# Fitting a minibinder to a phosphohistidine phosphatase

This site on a phosphohistidine phosphatase from Cytophagia poses a mixed chemical problem: one small binder must accommodate a cluster of positive charges, exposed aromatic rings and an acidic loop.

Target sequence: MKSNKTGNKKLYIVRHAKSSWGNAHLSDFERPLNHRGENDAPDMGQRLAMKGVKPSLIISSPANRALTTAKVISAKIGYPVSDIMEEERLYHASTRTIKTLLSRVADEHDTVMIFGHNPGLTYLINEISNFDLDNLPTCAVCGIEFEMESWKDIQTTRGHQFYYDYPKSKKD

Starting binder, 67 residues: QERPSDSEPFDDQYARVPELRSAVDAALRIPDLGLAFAALAEVDLSQVSPRFRARLRRTLLSEHDED

Predicted structure:
């Protein structure tokens, strides 16, 4: 059977969960999740699992707060934690850096999830989609769908936001 | 020279202001919110779009449990 390829790629963009400033001896890279972040990450992972979200590739900033968020969410959605790709270029990355990274993803991956930091992630969403955010909250998840056959086209393709959720969305 | 548009790419905003990238990187690493804002105040933010400035502020506030 021929692939029923529609030229569709999905990108989930996740900002790390809330982190702690409580230990002055830790570098920014080392800052752990705080109590709120420790509760939000598994909650958001469970919501994604209930939606059947199943990326074939997860890429995370190696900063402790981002990688911890990625590990917790990965466990909830059934993605092997050992398969998470740590990518130093996602640590406080600019949008140009993130787009370049994504453009090199193998095209067999139809669904990719990345974990990173603001302000770069907020800007990325606004630059590559019809969505317009002033702030991507900690542990928020934004799903963008692209009509493209190759990740190399992310440099020139504008996607449509199809999913957006964040920890406090269910408090109202 | 034309004023930056709110739709101008992230990297182009950084290019408009010498030392902005280093100032933002420093501010994002400062535990004290007041000192983080002071670090940003060391560069001329009038050269970047109003939404870019607002998003920097929102990023700092949300990193420090203040929204």
């Amino acid at each position: 059977m021929k692939s029923n390829k529609t030229g569709n790629k999905k990108l989930y963009i996740v900002r790390h969960a809330k982190s702690s400033w409580g230990n002055a001896h830790l570098s920014d890279f080392e800052r752990p999740l705080n109590h709120r972040g420790e509760n939000d990450a598994p909650d958001m992972g469970q919501r994604l699992a209930m939606k059947g979200v199943k990326p074939s590739l997860i890429i995370s900033s190696p900063a402790n707060r981002a990688l911890t968020t990625a590990k917790v969410i990965s466990a909830k959605i059934g993605y092997p934690v050992s398969d998470i790709m740590e990518e130093e270029r996602l640590y406080h990355a600019s949008t140009r850096t993130i787009k370049t990274l994504l453009s090199r993803v193998a095209d067999e991956h139809d669904t990719v999830m990345i974990f990173g930091h603001n302000p770069g992630l907020t800007y990325l969403i606004n630059e590559i989609s019809n969505f317009d955010l002033d702030n991507l909250p900690t542990c928020a998840v934004c799903g963008i769908e692209f009509e493209m056959e190759s990740w190399k086209d992310i440099q020139t393709t504008r996607g449509h936001q199809f999913y957006y959720d964040y920890p406090k969305s269910k408090k109202d | 020279q034309e004023r930056p548009s709110d739709s101008e790419p992230f990297d182009d905003q950084y290019a408009r202001v010498p030392e902005l990238r280093s100032a933002v990187d420093a501010a994002l690493r400062i535990p004290d919110l007041g000192l983080a804002f002071a670090a940003l105040a060391e560069v001329d933010l009038s050269q970047v779009s109003p939404r870019f400035r607002a998003r920097l502020r929102r990023t700092l506030l949300s990193e420090h449990d203040e929204d």

All structures and effects on binding described here come from a prediction model, not from laboratory measurements. Each trial is compared with the baseline, the best design so far, and mutations carry forward only where stated. Target residues are marked as such; all others belong to the binder.

## Trial 1: Asp11Gln + Arg29Pro

Q: Asp11 in helix 1 hydrogen-bonds to target Ser94, Thr95 and Arg96, while Arg29 in helix 2 rests against target Asp28. What do glutamine and proline do here?

A: The pair is predicted to be harmless. The binder shifts, bringing Gln11 against target Asn126 and Glu127, and Pro29 against target His92. New contacts may offset those lost.

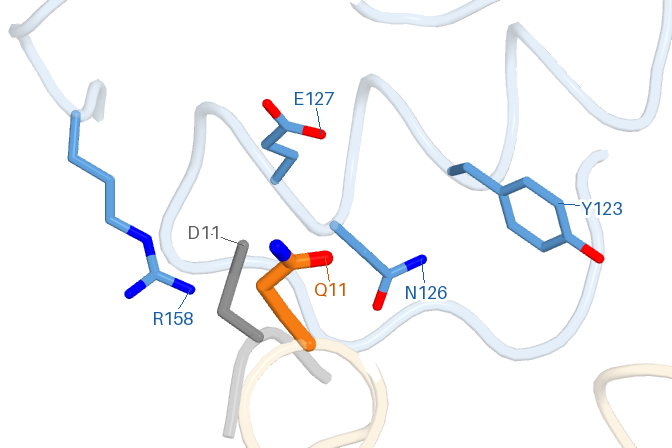
Asp11Gln near target Asn126 and Glu127, with the old binder overlaid on the new pose (old side chain gray, new orange, target residues blue). Each close-up shows one of several predicted models, with close polar atoms joined by dashes; the text counts only contacts that most of the models share.

## Trial 2: Glu63Asp + Asp65Pro

Q: Glu63 in helix 4 forms salt bridges with target Arg15 and Arg31, and loop residue Asp65 grazes target Lys18. What follows from shortening the first and making the second proline?

A: The predicted effect is strongly negative, and the binder cannot be placed reliably. Shorter reach or a stiffer backbone could be responsible.

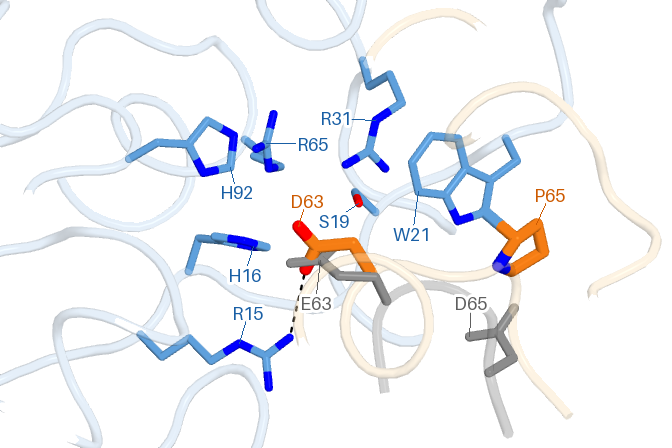
Glu63Asp + Asp65Pro, shown with target Arg15, His16 and Arg31.

## Trial 3: Leu28Ile

Q: Leu28 in helix 2 lies against target His92. Does switching to its isomer matter?

A: The switch is predicted to weaken binding. Ile28 still touches the same histidine, so the contacts do not explain the loss.

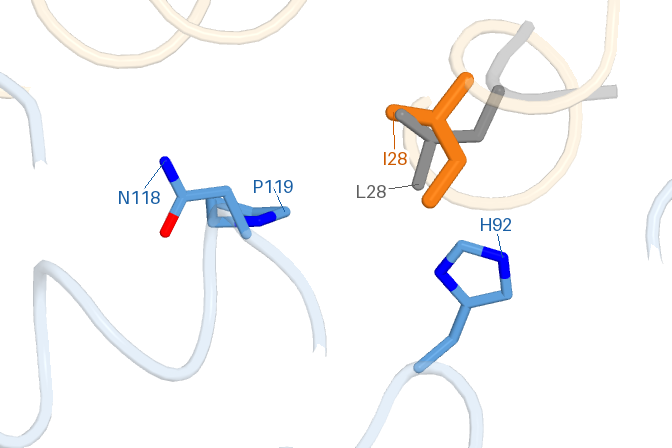
Leu28Ile beside target His92, Asn118 and Pro119.

## Trial 4: Glu63Arg

Q: Besides its salt bridges, Glu63 hydrogen-bonds to target His16. What happens when its charge is reversed?

A: By the model, this variant is far less likely to bind. No dependable pose emerges, probably because the target's arginines repel the added positive charge.

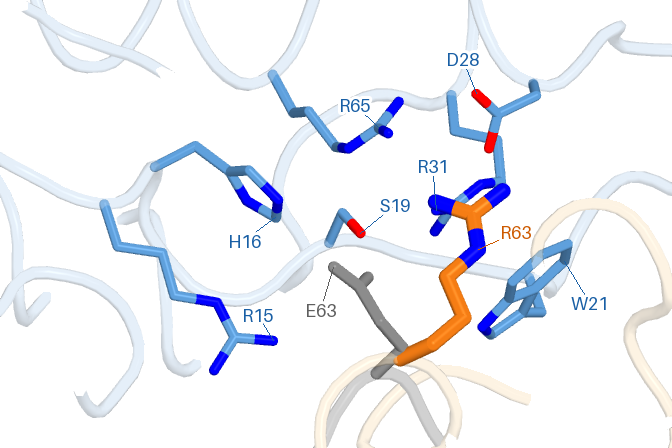
Glu63Arg overlaid on the earlier pose, near target Arg15, Arg31 and Arg65.

## Trial 5: Phe10Arg

Q: Phe10 in helix 1 covers target Ser94, Thr95, Pro119, Gly120 and Tyr123. How does arginine compare?

A: The predicted effect is neutral. The binder repositions, and Arg10 hydrogen-bonds to the backbone of target His92. This end of the interface seems able to rearrange.

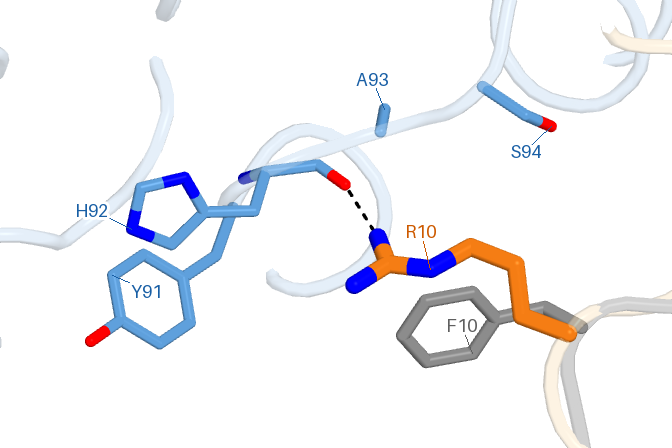
Phe10Arg near target His92 and Ser94, with the old binder overlaid on the new pose.

## Trial 6: Ile30Arg + Phe52Arg

Q: Loop residue Ile30 brushes target Trp21, and Phe52 in helix 4 leans on target Tyr123. What if both become arginine?

A: Together they are predicted to impair binding severely, leaving the pose uncertain. Charge may be costly at these nonpolar contacts, though neither mutation is isolated.

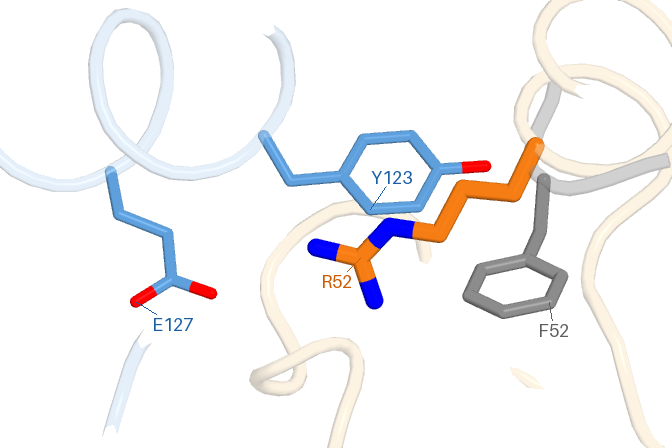
Phe52Arg, shown with target Tyr123 and Glu127.

## Trial 7: Phe52His

Q: What if the Phe52 ring against target Tyr123 becomes the smaller, more polar ring of histidine?

A: This is predicted to be harmful. His52 keeps the contact and adds a backbone hydrogen bond, but Phe10 loses its bond to target Glu127. The cost may lie in adjustments elsewhere.

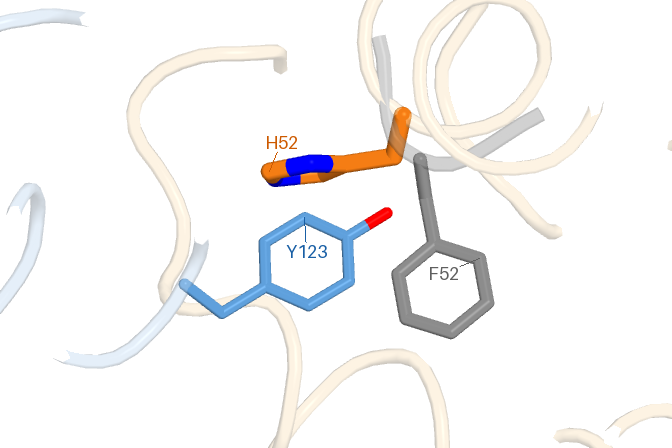
Phe52His beside target Tyr123.

## Trial 8: Ser62Met

Q: Ser62 in helix 4 hydrogen-bonds to target Arg15 and, through its backbone, to target Lys18. How does methionine fare?

A: It is predicted to weaken binding greatly, and the model finds no convincing placement. A long, nonpolar side chain probably suits this charged spot poorly.

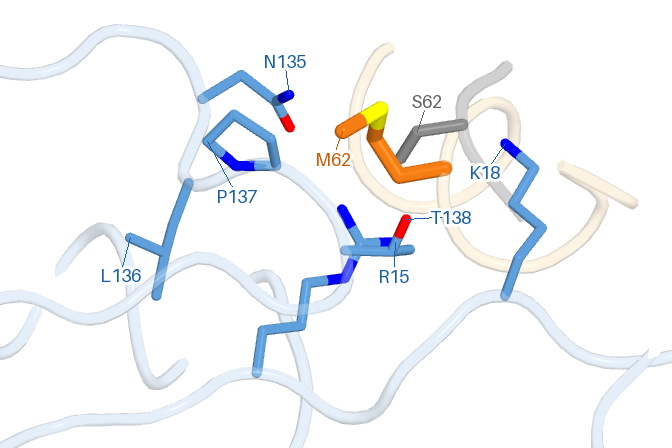
Ser62Met overlaid on the earlier pose, near target Arg15, Lys18 and Asn135.

## Trial 9: Arg29Tyr

Q: Arg29 sits against target Asp28. What does an aromatic replacement do?

A: The predicted effect is sharply negative, with no trustworthy pose. Since proline was tolerated in trial 1, the bulky ring is a likelier cause than the missing charge.

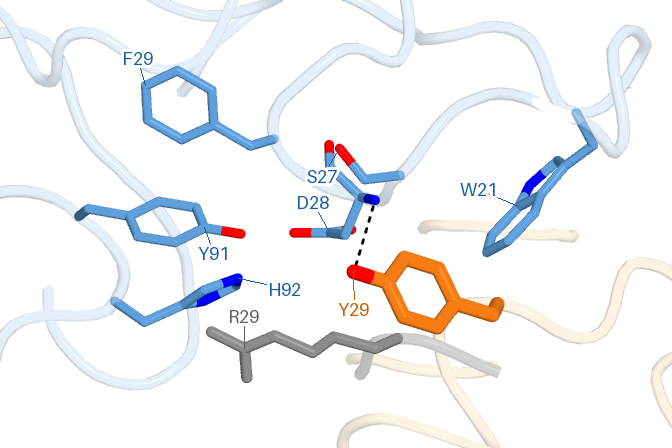
Arg29Tyr, shown with target Trp21, Asp28 and His92.

## Trial 10: Ala54Arg

Q: Ala54 in helix 4 makes no consistent contact with the target. What does arginine change?

A: It is predicted to strengthen binding and joins the baseline. Arg54 forms a salt bridge with target Asp134, although Arg55 loses one with target Asp132. Length and positive charge apparently bring the acidic loop within reach.

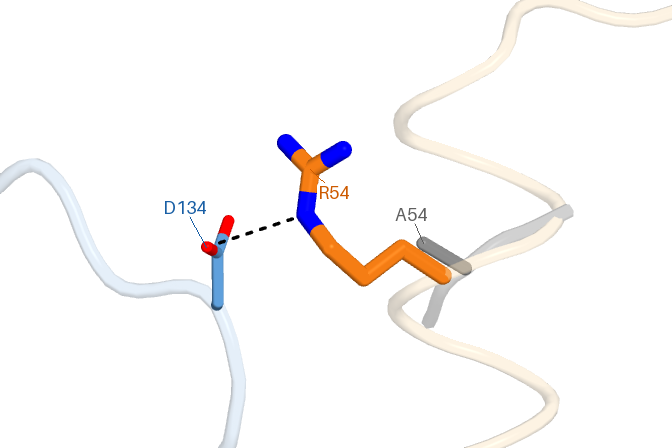
Ala54Arg beside target Asp134.

## Trial 11: Phe52Leu

Q: Phe52 meets target Tyr123. What happens with leucine, which is hydrophobic but has no ring?

A: Binding becomes much less likely, by the model. Leu52 retains the contact, but Phe10 leaves target Ser94, Thr95 and Pro119, and Asp11 approaches the like charge of target Glu127. These indirect changes may explain the loss.

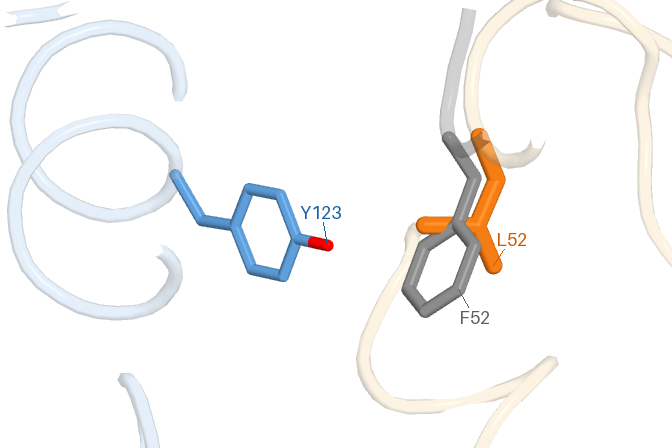
Phe52Leu beside target Tyr123.

## Trial 12: Arg51Lys + Leu56Pro

Q: In helix 4, Arg51 forms salt bridges with target Asp132 and Asp134, while Leu56 lightly touches target Pro119. How do lysine and proline compare?

A: The pair is predicted to be very harmful, and the pose is unresolved. Proline plausibly disrupts the helix, though lysine's shorter reach could contribute.

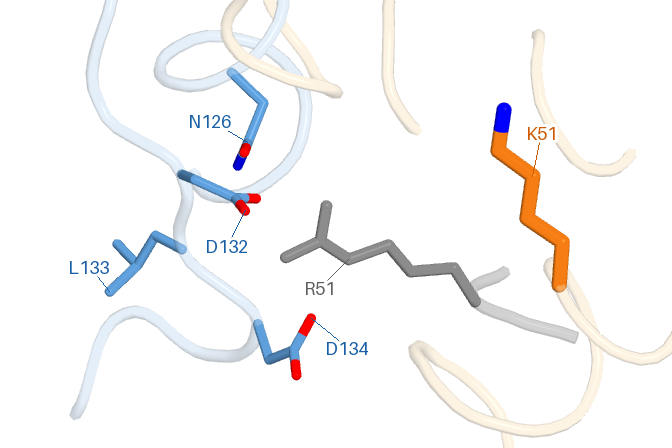
Arg51Lys overlaid on the earlier pose, near target Asp132 and Asp134.

## Trial 13: Arg55Thr

Q: Arg55 in helix 4 stretches along target Thr122, Tyr123 and Asp134, hydrogen-bonding to target Asn126 and Leu133. What does a short, uncharged threonine do?

A: It is predicted to improve binding and is carried forward. Thr55 nestles against target Pro119, Thr122 and Tyr123 and hydrogen-bonds to the backbone of target Asp134. Its compactness may seat the helix better, since Thr59 and His64 also gain hydrogen bonds, to target Asn118 and Trp21 respectively.

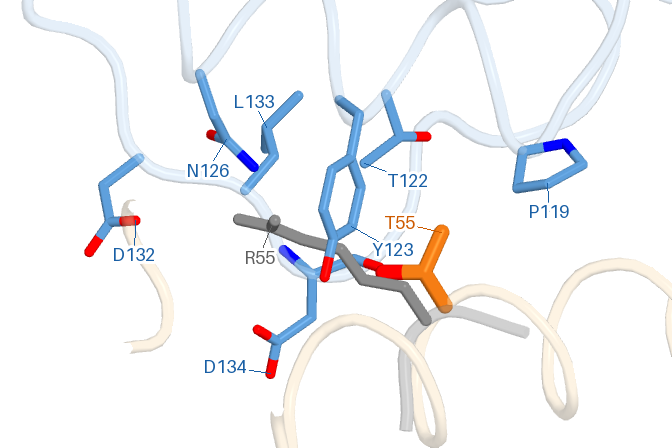
Arg55Thr among target Pro119, Thr122, Tyr123 and Asp134.

## Trial 14: Asp65Glu

Q: Asp65 only skims target Lys18. Does a longer acid make a difference?

A: Predicted binding is essentially unchanged. Glu65 hydrogen-bonds to that lysine through its backbone, so the extra length seems to add little.

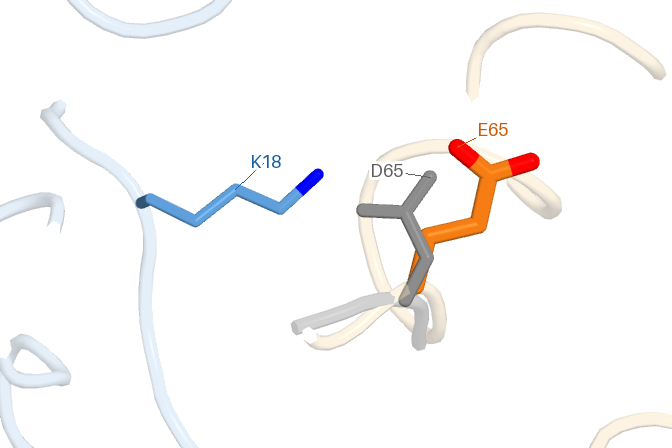
Asp65Glu beside target Lys18.

## Trial 15: Phe52Asn + Asp67Gln

Q: Phe52 contacts target Tyr123, and the backbone of terminal Asp67 bonds to target Arg36 and Lys168. What if both side chains become amides?

A: The combination is predicted to be harmless. Asn52 stays on target Tyr123, which Tyr14 now also bonds to, and Gln67 keeps target Arg36. A ring at position 52 thus appears dispensable in this setting, perhaps because Thr55 supports the same patch.

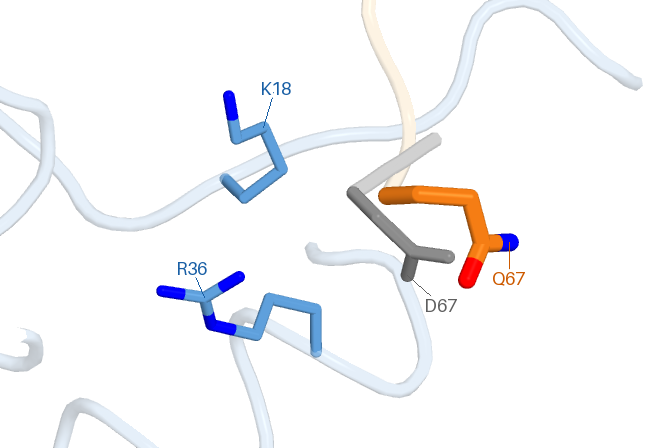
Asp67Gln near target Lys18 and Arg36.

## Trial 16: Thr55Gln + Ser62Phe

Q: Thr55 fits against target Pro119, Thr122 and Tyr123, and Ser62 bonds to target Arg15. What comes of enlarging both?

A: This is predicted to impair binding heavily, with no reliable arrangement found. Phe62 may repeat methionine's problem of nonpolar bulk, but Gln55 cannot be ruled out.

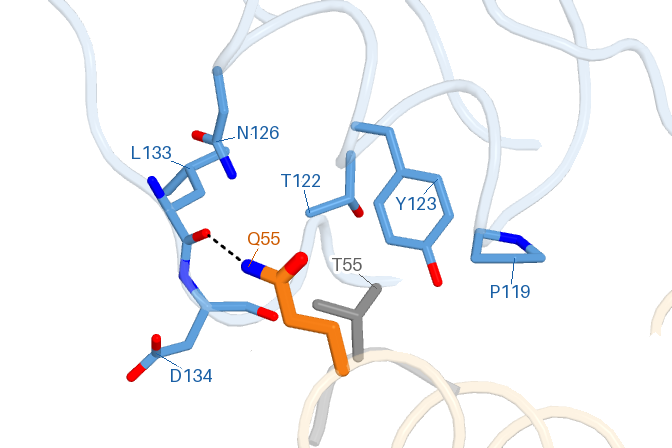
Thr55Gln, shown with target Pro119, Thr122 and Tyr123.

## Trial 17: Phe10Gly + Asp65Gly

Q: In this baseline, Phe10 rests on target Tyr123 and Asp65 grazes target Lys18. What if both side chains are removed?

A: The predicted effect is negligible. Both glycines make only faint contact, while Glu63 gains a salt bridge with target Arg65. Neither removed side chain seems essential.

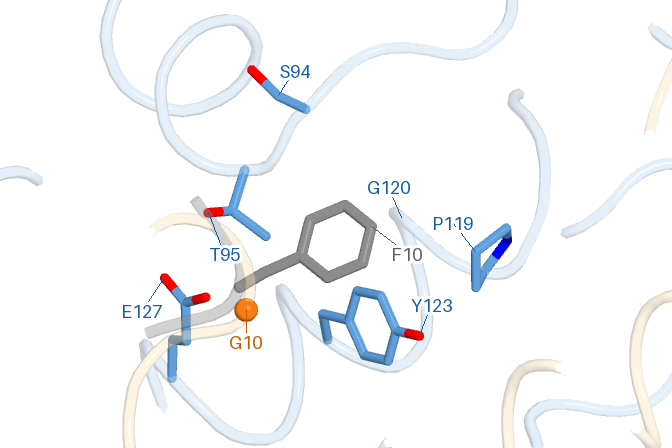
Phe10Gly near target Thr95, Pro119 and Tyr123.

## Trial 18: Ile30Ala + Ser62Asp

Q: Ile30 hardly reaches target Trp21, and Ser62 hydrogen-bonds to target Arg15. How do alanine and aspartate fare?

A: The pair is predicted to be helpful, and both enter the baseline. Ala30 remains peripheral, while Asp62 forms a salt bridge with target Arg15 and a hydrogen bond with target Asn135. Charge pairing is a plausible reason, although neither mutation is tested alone.

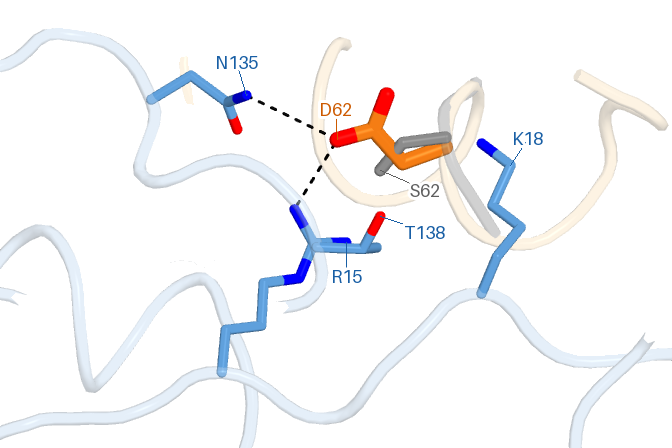
Ser62Asp among target Arg15, Lys18 and Asn135.

## Trial 19: Phe10Met + Glu63Ile

Q: Phe10 again covers the patch around target Pro119, and Glu63 pairs with target Arg15, Arg31 and Arg65. What happens with methionine and isoleucine?

A: By the model, binding is about as likely as before. Met10 preserves the ring's contacts, whereas Ile63 gives up the salt bridges. Asp62 may now supply enough negative charge, though that is untested.

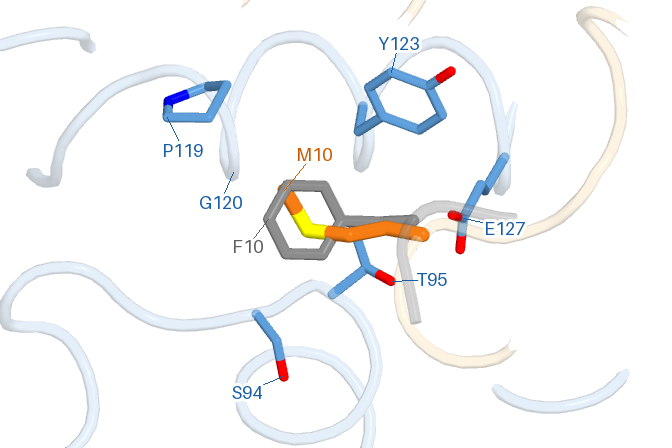
Phe10Met among target Ser94, Thr95, Pro119 and Tyr123.

## The resulting design

The best design comes from trial 18 and carries Ile30Ala + Ala54Arg + Arg55Thr + Ser62Asp. By the model, it is far more likely to bind than the start, and its interface is predicted with confidence.

Final sequence: QERPSDSEPFDDQYARVPELRSAVDAALRAPDLGLAFAALAEVDLSQVSPRFRRTLRRTLLDEHDED

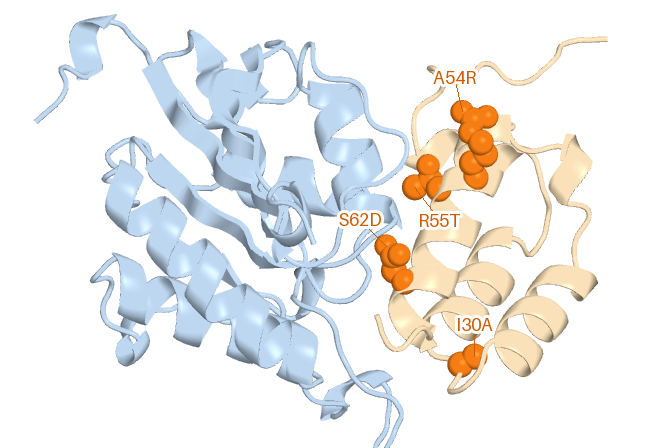
The final complex, with the target pale blue, the binder pale orange and side chains that differ from the start as orange spheres.

## What this target wants from a binder

The predictions favor a helix 4 whose chemistry follows the target surface. At one end, Arg51 and Arg54 supply long, positive side chains for the acidic loop holding target Asp132 and Asp134. Next comes compact Thr55, against target Pro119, Thr122 and Tyr123. At the other end, Asp62 and Glu63 meet the target's arginine cluster, although Glu63 appears replaceable in a design containing Asp62.

For packing, the model prefers leucine to isoleucine at position 28, against target His92. Phenylalanine is the safest choice at position 52, with asparagine tolerated in one combination. Positions 10 and 65 accept very different residues, so even extensive contact need not make a side chain important.

The predictions argue against positive charge at position 63, nonpolar bulk at 62 and tyrosine at 29. Proline within helix 4 is probably also best avoided, though that evidence comes from a paired mutation.